# Minibinder design against a putative Microbacterium transcriptional regulator

Target, a putative transcriptional regulator from an unclassified Microbacterium: MSADTRIDPLDALLALEAALATEERDLRGVLNLGANDIVVLRLLLAAEQADALVRPSEISRTLAISTAATTALIDRLETRGYLARRPHESDRRSIRVTATIPDDSPIRAAFATSRAHRADALDGLLPEQSDAVASAFRRLSSAIAPGE

Starting minibinder, 93 residues: NDDESGLSAPEIEAFRREVLARLRELLAVLERNDDGGDAALAEQIDFVRHLIDILESGNVRPLSYIRRLLPNLEKVVRKHLRKRRRRRHHHHQ

The predicted pose of the binder on its target:
Amino acid sequence: MSADTRIDPLDALLALEAALATEERDLRGVLNLGANDIVVLRLLLAAEQADALVRPSEISRTLAISTAATTALIDRLETRGYLARRPHESDRRSIRVTATIPDDSPIRAAFATSRAHRADALDGLLPEQSDAVASAFRRLSSAIAPGE
Amino acid sequence: NDDESGLSAPEIEAFRREVLARLRELLAVLERNDDGGDAALAEQIDFVRHLIDILESGNVRPLSYIRRLLPNLEKVVRKHLRKRRRRRHHHHQ
Repeated sequence: MSADTRIDPLDALLALEAALATEERDLRGVLNLGANDIVVLRLLLAAEQADALVRPSEISRTLAISTAATTALIDRLETRGYLARRPHESDRRSIRVTATIPDDSPIRAAFATSRAHRADALDGLLPEQSDAVASAFRRLSSAIAPGE
Repeated sequence: NDDESGLSAPEIEAFRREVLARLRELLAVLERNDDGGDAALAEQIDFVRHLIDILESGNVRPLSYIRRLLPNLEKVVRKHLRKRRRRRHHHHQ
């Protein structure tokens, strides 16, 4: 029983997948939002951190849903005050989407909690360990490749 | 934290009661400050009530997440109440 004490990376990946699914289910229940809503709000909050705006086509592509479904989702979240449509400064005919969740909203606290736990778990890695982990995640993502 | 993972049923119930107590305290603070004119405060109240409803219904699956969220939620509420006090009546005390 002690002959193999090493963690198989594929077993670790399976455990991580289960943990991520649990967190997403918990977050959806805590926020009373759907799965697509969570994905979009994560996307918009990440873009906000990068001082970037998001195209509706990017939302459609990320969720793998139709233009019509994307419009309906944007309408619903805008009605709830979580995002706003904005005309682009240099091309007023194109539309961008940005998060409008207030800083004192519990929704921001919930997303921040999720992000902080992941960051804290990785904080103790040496730079070369961090690089190796990032490389492994990129390799797995490319092999599975749903984002192309 | 690690103590919350893999907990026995009595340990889960103890944490559920602890988290509910903290949420109920937070709700009392929020409701004491609610005059009906602050949309952000109303959202905070609704959110805290929602968490209480989840845990009172016997759904303990998100308990660990809610427990970890609670300090951040408390910070957000406290920050809002400080800002609200300043805005209600000039900077005079």

The site joins two stretches of the target. One, roughly E23 to L31, includes the hydrophobic L27, V30 and L31. The other runs from loop residues D104 and S105 through P106, A109, A110 and T113 to H117. The binder meets them with helix 2, helix 3 and the connecting loop.

All structures and binding effects here come from a model, and none has been measured. Each step mutates the incumbent, the best binder so far.

## Step 1: L73G

L73G is predicted to be very harmful, so the starting design remains the incumbent. Binder L73, in helix 3, rests against target P106, and with glycine the model cannot place the binder reliably. Glycine probably both leaves a cavity and loosens the helix.

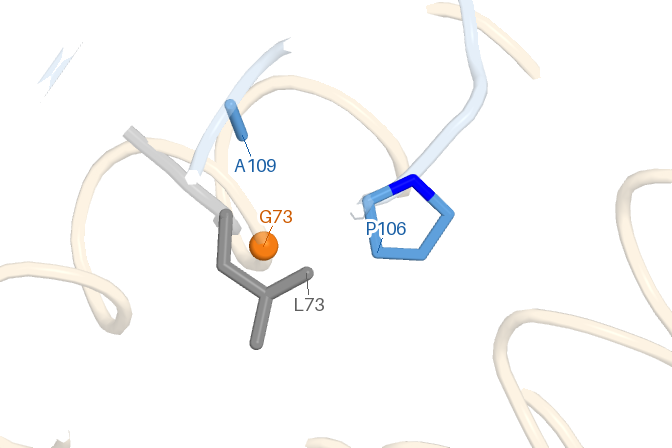
L73G laid onto the earlier design's pose, with the old side chain gray, the new residue orange and target P106 and A109 blue. Each close-up shows one of several predicted models, with close polar atoms joined by dashes; the text goes by what most predictions agree on, which may be fewer bonds.

## Step 2: S57A

S57A looks harmless in the prediction, but brings no gain and is not kept. Neither serine nor alanine at this helix 2 position makes lasting contact with the target.

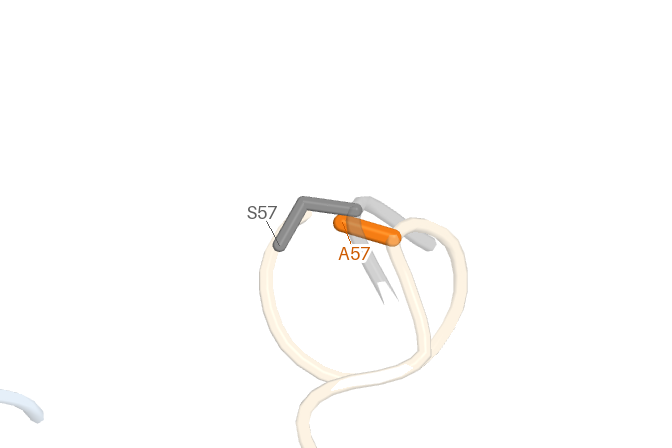
S57A, with no target residue near enough to draw.

## Step 3: Y65M/H80D

Y65M/H80D comes out behind in the prediction and is dropped. In helix 3, methionine still lies against target D26 and L27 and reaches V30, but lacks tyrosine's contact with E23 and its hydrogen bond to the A110 backbone. Binder D80 loses histidine's hydrogen bond to target D104, whose negative charge may repel it. Binder E43 and Q44 also lose hydrogen bonds. Either mutation could be responsible.

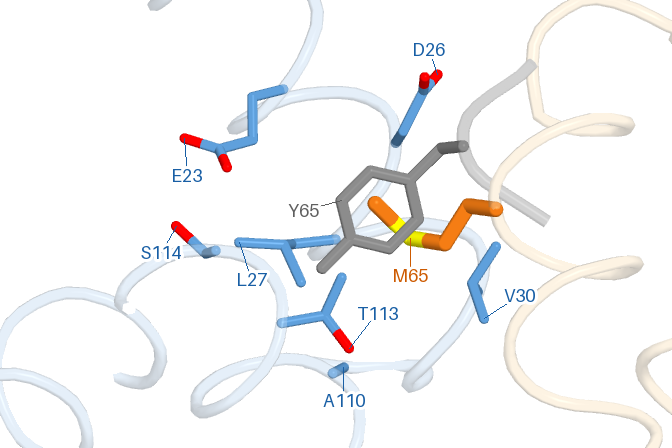
Y65M near target E23, D26, L27, V30 and A110.

## Step 4: F47L

With F47L the design is far less likely to bind, by the model, and the incumbent stays. Binder F47, in helix 2, spans both stretches of the site by touching target V30, L31 and P106. Leucine no longer reaches L31, which suggests that this patch needs the ring's size and shape as well as its hydrophobicity.

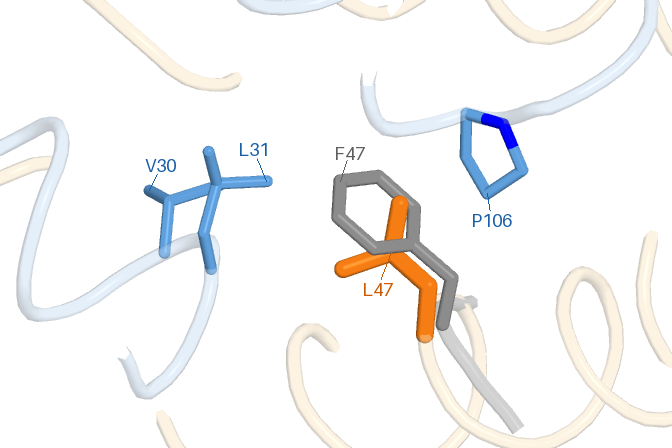
F47L beside target V30, L31 and P106.

## Step 5: R61K

R61K comes out level in the prediction and is not adopted. In the binder's loop, R61 forms a salt bridge with target D26 but also lies against the like-charged target R25. Lysine only grazes D26, so an attraction and a repulsion may disappear together.

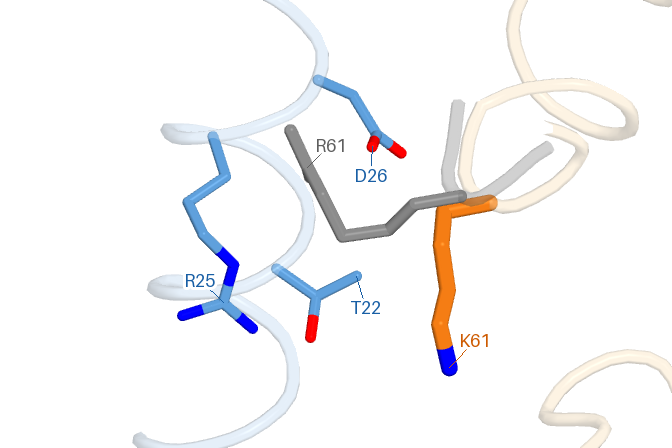
R61K with target T22, R25 and D26.

## Step 6: R61T

R61T is predicted to be harmless, and the incumbent is unchanged. The short, neutral threonine hardly reaches target D26. Together with the lysine result, this implies that the salt bridge adds little overall.

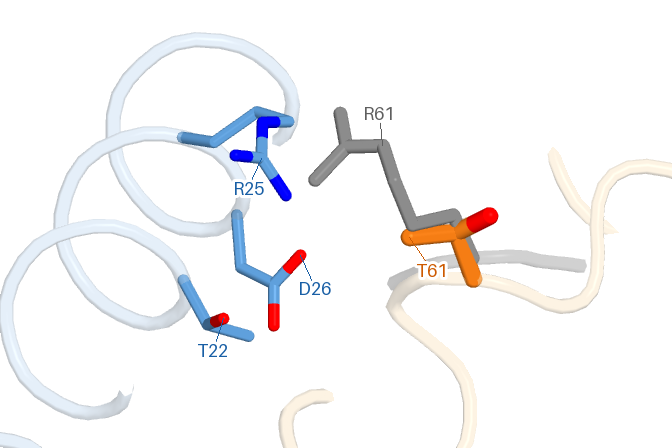
R61T near target T22, R25 and D26.

## Step 7: N72Q/V76P

N72Q/V76P falls far behind in the prediction and is discarded. Binder N72 touches target A109 and hydrogen-bonds to target T113, whereas glutamine only brushes them. Proline gives up valine's contact with target D104, and binder H80 loses its hydrogen bond there. Lacking a backbone NH, proline plausibly distorts helix 3, though the two effects are not separated.

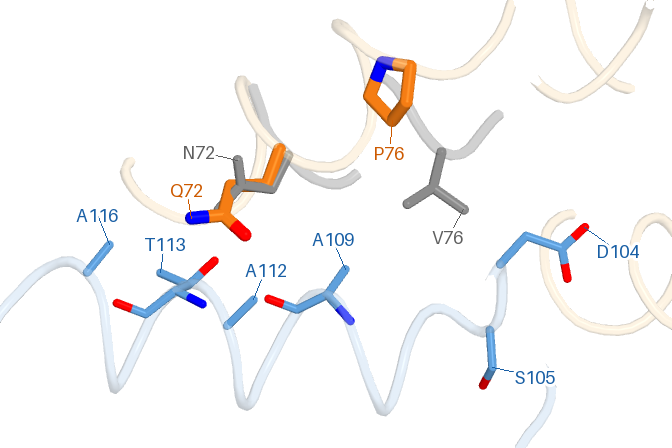
N72Q/V76P alongside target D104, S105, A109 and T113.

## Step 8: N72D

N72D leaves the design about as likely to bind, by the model, and is not retained. Aspartate matches asparagine in size and preserves the hydrogen bond to target T113. The contact with target A109 goes at no evident cost.

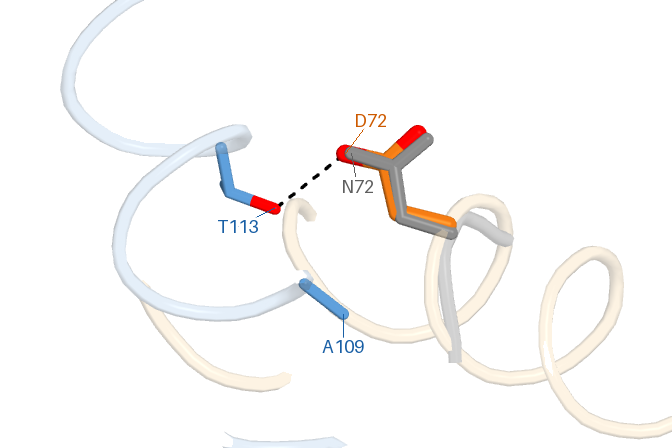
N72D with target A109 and T113.

## Step 9: R68E

R68E is predicted to be harmless but does not displace the incumbent. Glutamate on helix 3 keeps arginine's contact with target H117 and adds a hydrogen bond to it, while binder L69 slips off target T113. Positive charge seems unnecessary here.

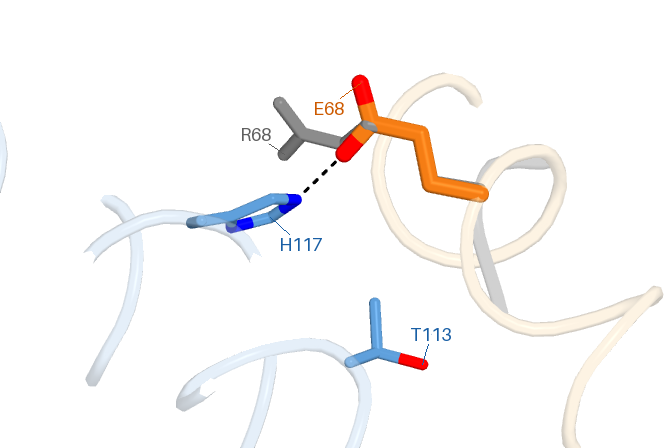
R68E beside target T113 and H117.

## Step 10: R68K

R68K roughly ties with the incumbent in the prediction, so arginine stays. Lysine, also long and positive, leans on target H117 as arginine does.

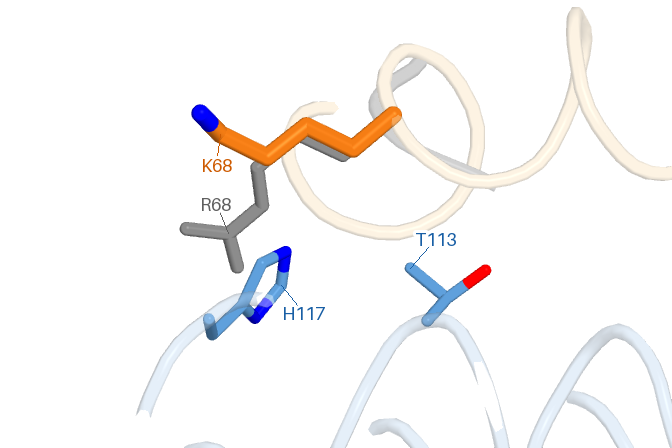
R68K near target T113 and H117.

## Step 11: L51N/K79R

L51N/K79R is predicted to be helpful and becomes the incumbent. In helix 2, asparagine maintains leucine's contact with target V30 and adds a hydrogen bond to its backbone. In helix 3, arginine hydrogen-bonds to the target D103 backbone, where lysine has no regular partner. Binder H50 also gains contact with target N32, and binder Y65 with target V30. The new backbone bonds may explain the gain, but neither mutation is tested alone.

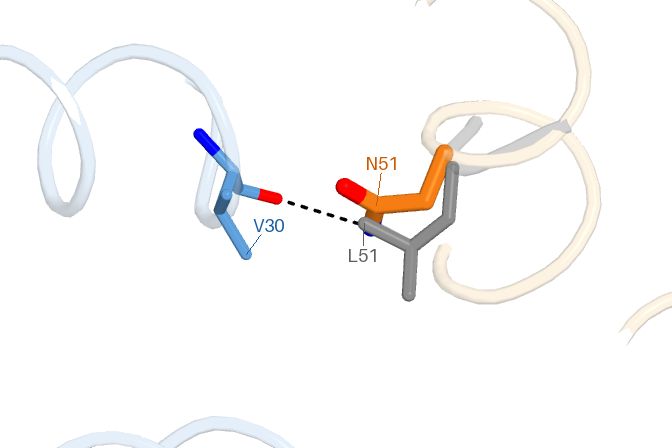
L51N next to target V30.

## Step 12: R61N/L69Q

R61N/L69Q makes binding much less likely, by the model, and is rejected. Binder L69, in helix 3, covers target A109, A110 and T113. Glutamine loses A109, and binder Y65 loses its hydrogen bond to target A110. Binder N61 scarcely meets target D26, like the tolerated lysine and threonine. The likelier cause is therefore the polar amide of Q69 on a nonpolar surface.

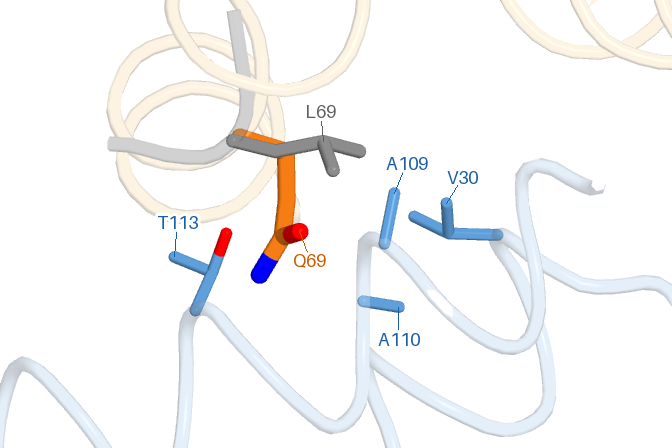
L69Q with target V30, A109, A110 and T113.

## Step 13: V76A

V76A comes out ahead in the prediction and is carried forward. Valine in the incumbent touches target D104 and A109, while alanine touches only D104. Binder E43 gains contact with target Y82, but other contacts go, including the hydrogen bond from binder R79 to target D103. The contacts do not readily explain the gain. Alanine's small size or its preference for helices may contribute.

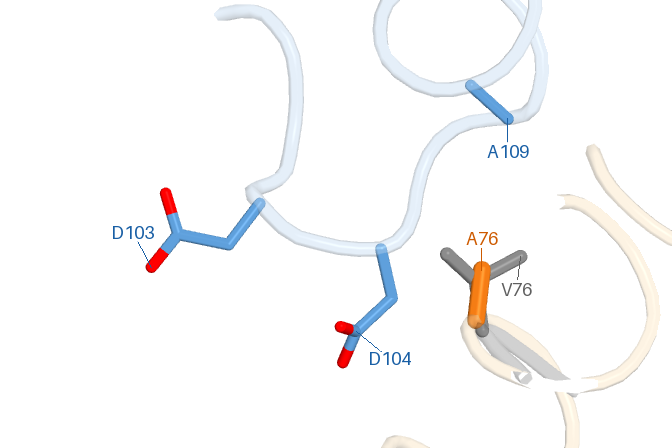
V76A near target D103, D104 and A109.

## Step 14: A40N/L69K

A40N/L69K is predicted to be severely harmful and is dropped. In the incumbent, A40 of helix 2 touches target P102, and L69 lies on target A109 and A110. The variant has no dependable placement, so its contacts are unknown. Burying a charge against those alanines is probably costly, although A40N may share the blame.

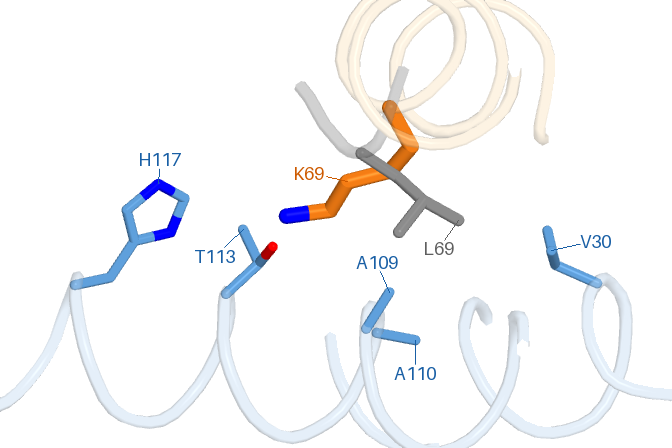
L69K with target V30, A109, A110, T113 and H117.

## Step 15: Y65N/K83N

With Y65N/K83N the design is less likely to bind, by the model, and the incumbent stands. Binder N65 hydrogen-bonds to target D26 but gives up the ring's packing across target D26, L27 and V30, along with the bond to A110. Further along helix 3, N83 loses lysine's salt bridge to target D104. Both losses could matter.

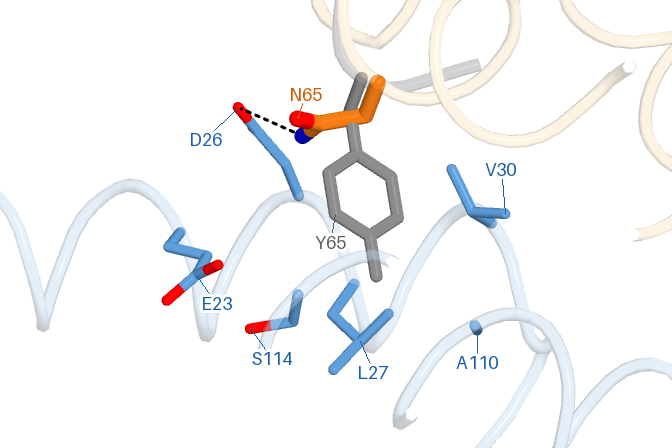
Y65N beside target D26, L27, V30 and A110.

## Step 16: E43R/P62A

E43R/P62A lands far behind in the prediction and is not kept. Binder E43, in helix 2, hydrogen-bonds to target Y82 and S105 and touches P106, and arginine holds none of these contacts. In the binder's loop, A62 settles against target D26, which proline only skims. Losing a carboxylate suited to those hydroxyl-bearing residues is the more plausible cause, though it is not isolated.

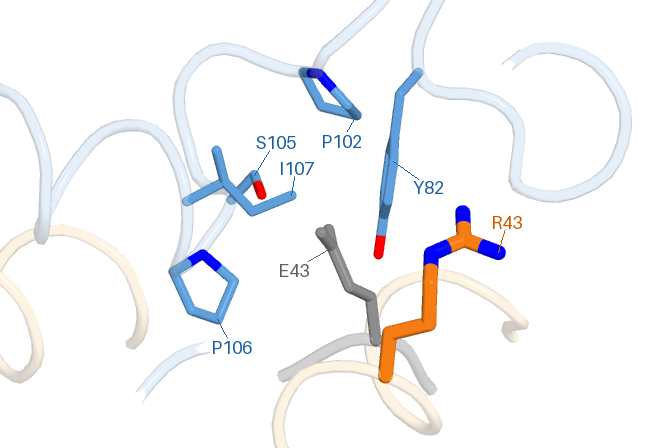
E43R near target Y82, S105 and P106.

## Step 17: Q44Y/A76E

Q44Y/A76E is predicted to be strongly harmful, leaving the incumbent in place. In helix 2, tyrosine retains glutamine's hydrogen bond to the target D104 backbone and its contact with target P106. Binder E76 loses alanine's contact with target D104, perhaps through bulk and charge repulsion. Binder E43 also parts from target Y82, and binder Y65 from target V30. Either larger side chain might shift the binder.

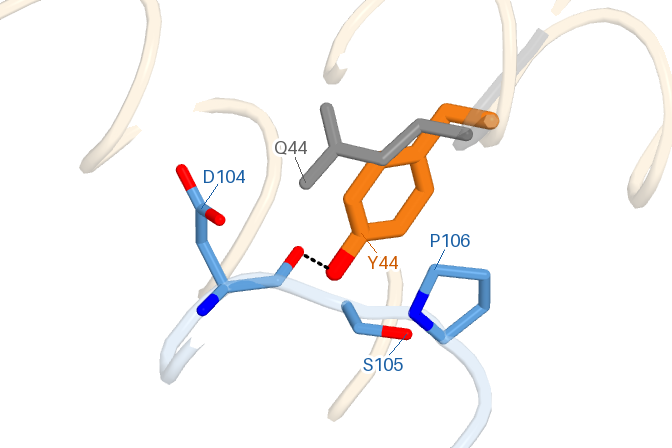
Q44Y with target D104, S105 and P106.

## Step 18: N59D/Y65F

N59D/Y65F is more likely to bind, by the model, and takes over as incumbent. Phenylalanine gives up the hydrogen bond to the target A110 backbone but packs against target A110, T113 and H117 as well as D26, L27 and V30. Binder E43 loses target Y82, and binder R61 loses its salt bridge. Broader packing by the ring is a reasonable explanation, since loop position 59 has no steady target contact before or after, but an indirect effect of N59D remains possible.

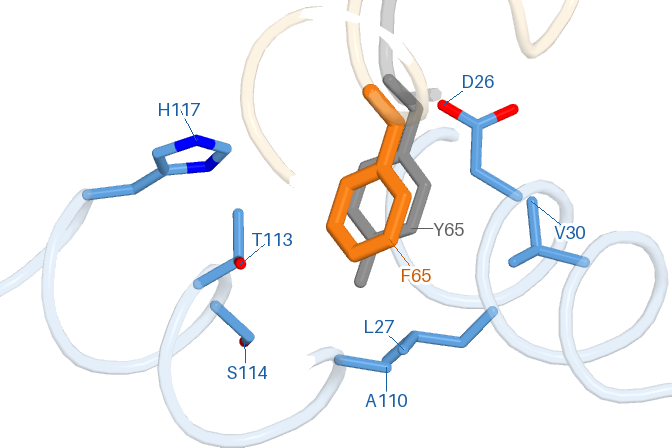
Y65F among target D26, L27, V30, A110, T113 and H117.

## The resulting design

The best design carries L51N/N59D/Y65F/V76A/K79R. It comes out far ahead of the start in the prediction, with a confidently modelled interface.

Final sequence: NDDESGLSAPEIEAFRREVLARLRELLAVLERNDDGGDAALAEQIDFVRHNIDILESGDVRPLSFIRRLLPNLEKAVRRHLRKRRRRRHHHHQ

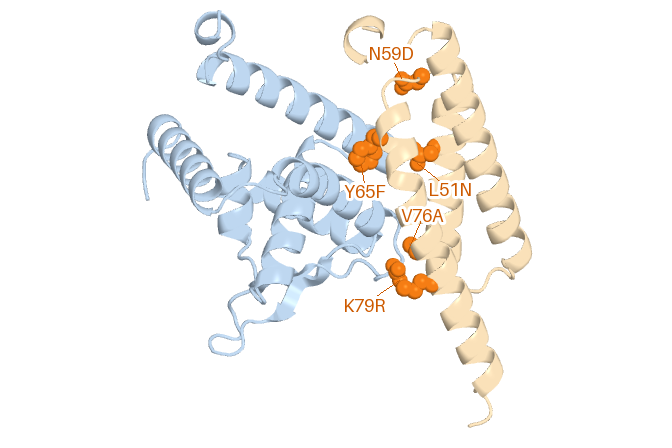
The whole final complex, with the target pale blue, the binder pale orange and side chains that differ from the start as orange spheres.

## What this target wants from a binder

The predictions favor a hydrophobic center that bridges both stretches of the site. Binder F47 covers target V30, L31 and P106, and binder F65 spans from target L27 and V30 to A110 and H117. Leucines at binder positions 69 and 73 cover target A109 and A110, and P106, respectively.

Around this center, the favored design is mostly polar. Binder E43 hydrogen-bonds to target S105, binder Q44, H50 and N51 to the target backbone, and binder N72 to target T113. Beside target D104, it has a small alanine at binder position 76 and positive side chains at 79 and 83. Binder positions 57, 61 and 68 tolerate the single mutations tried, and 72 accepts aspartate.

The predictions most clearly disfavor shrinking binder F47 to leucine or L73 to glycine. With less certainty, because the mutations come in pairs, they also argue against polar or charged residues at 69, nonaromatic residues at 65, arginine at 43, proline at 76, and acidic residues at 76 or 80 facing target D104.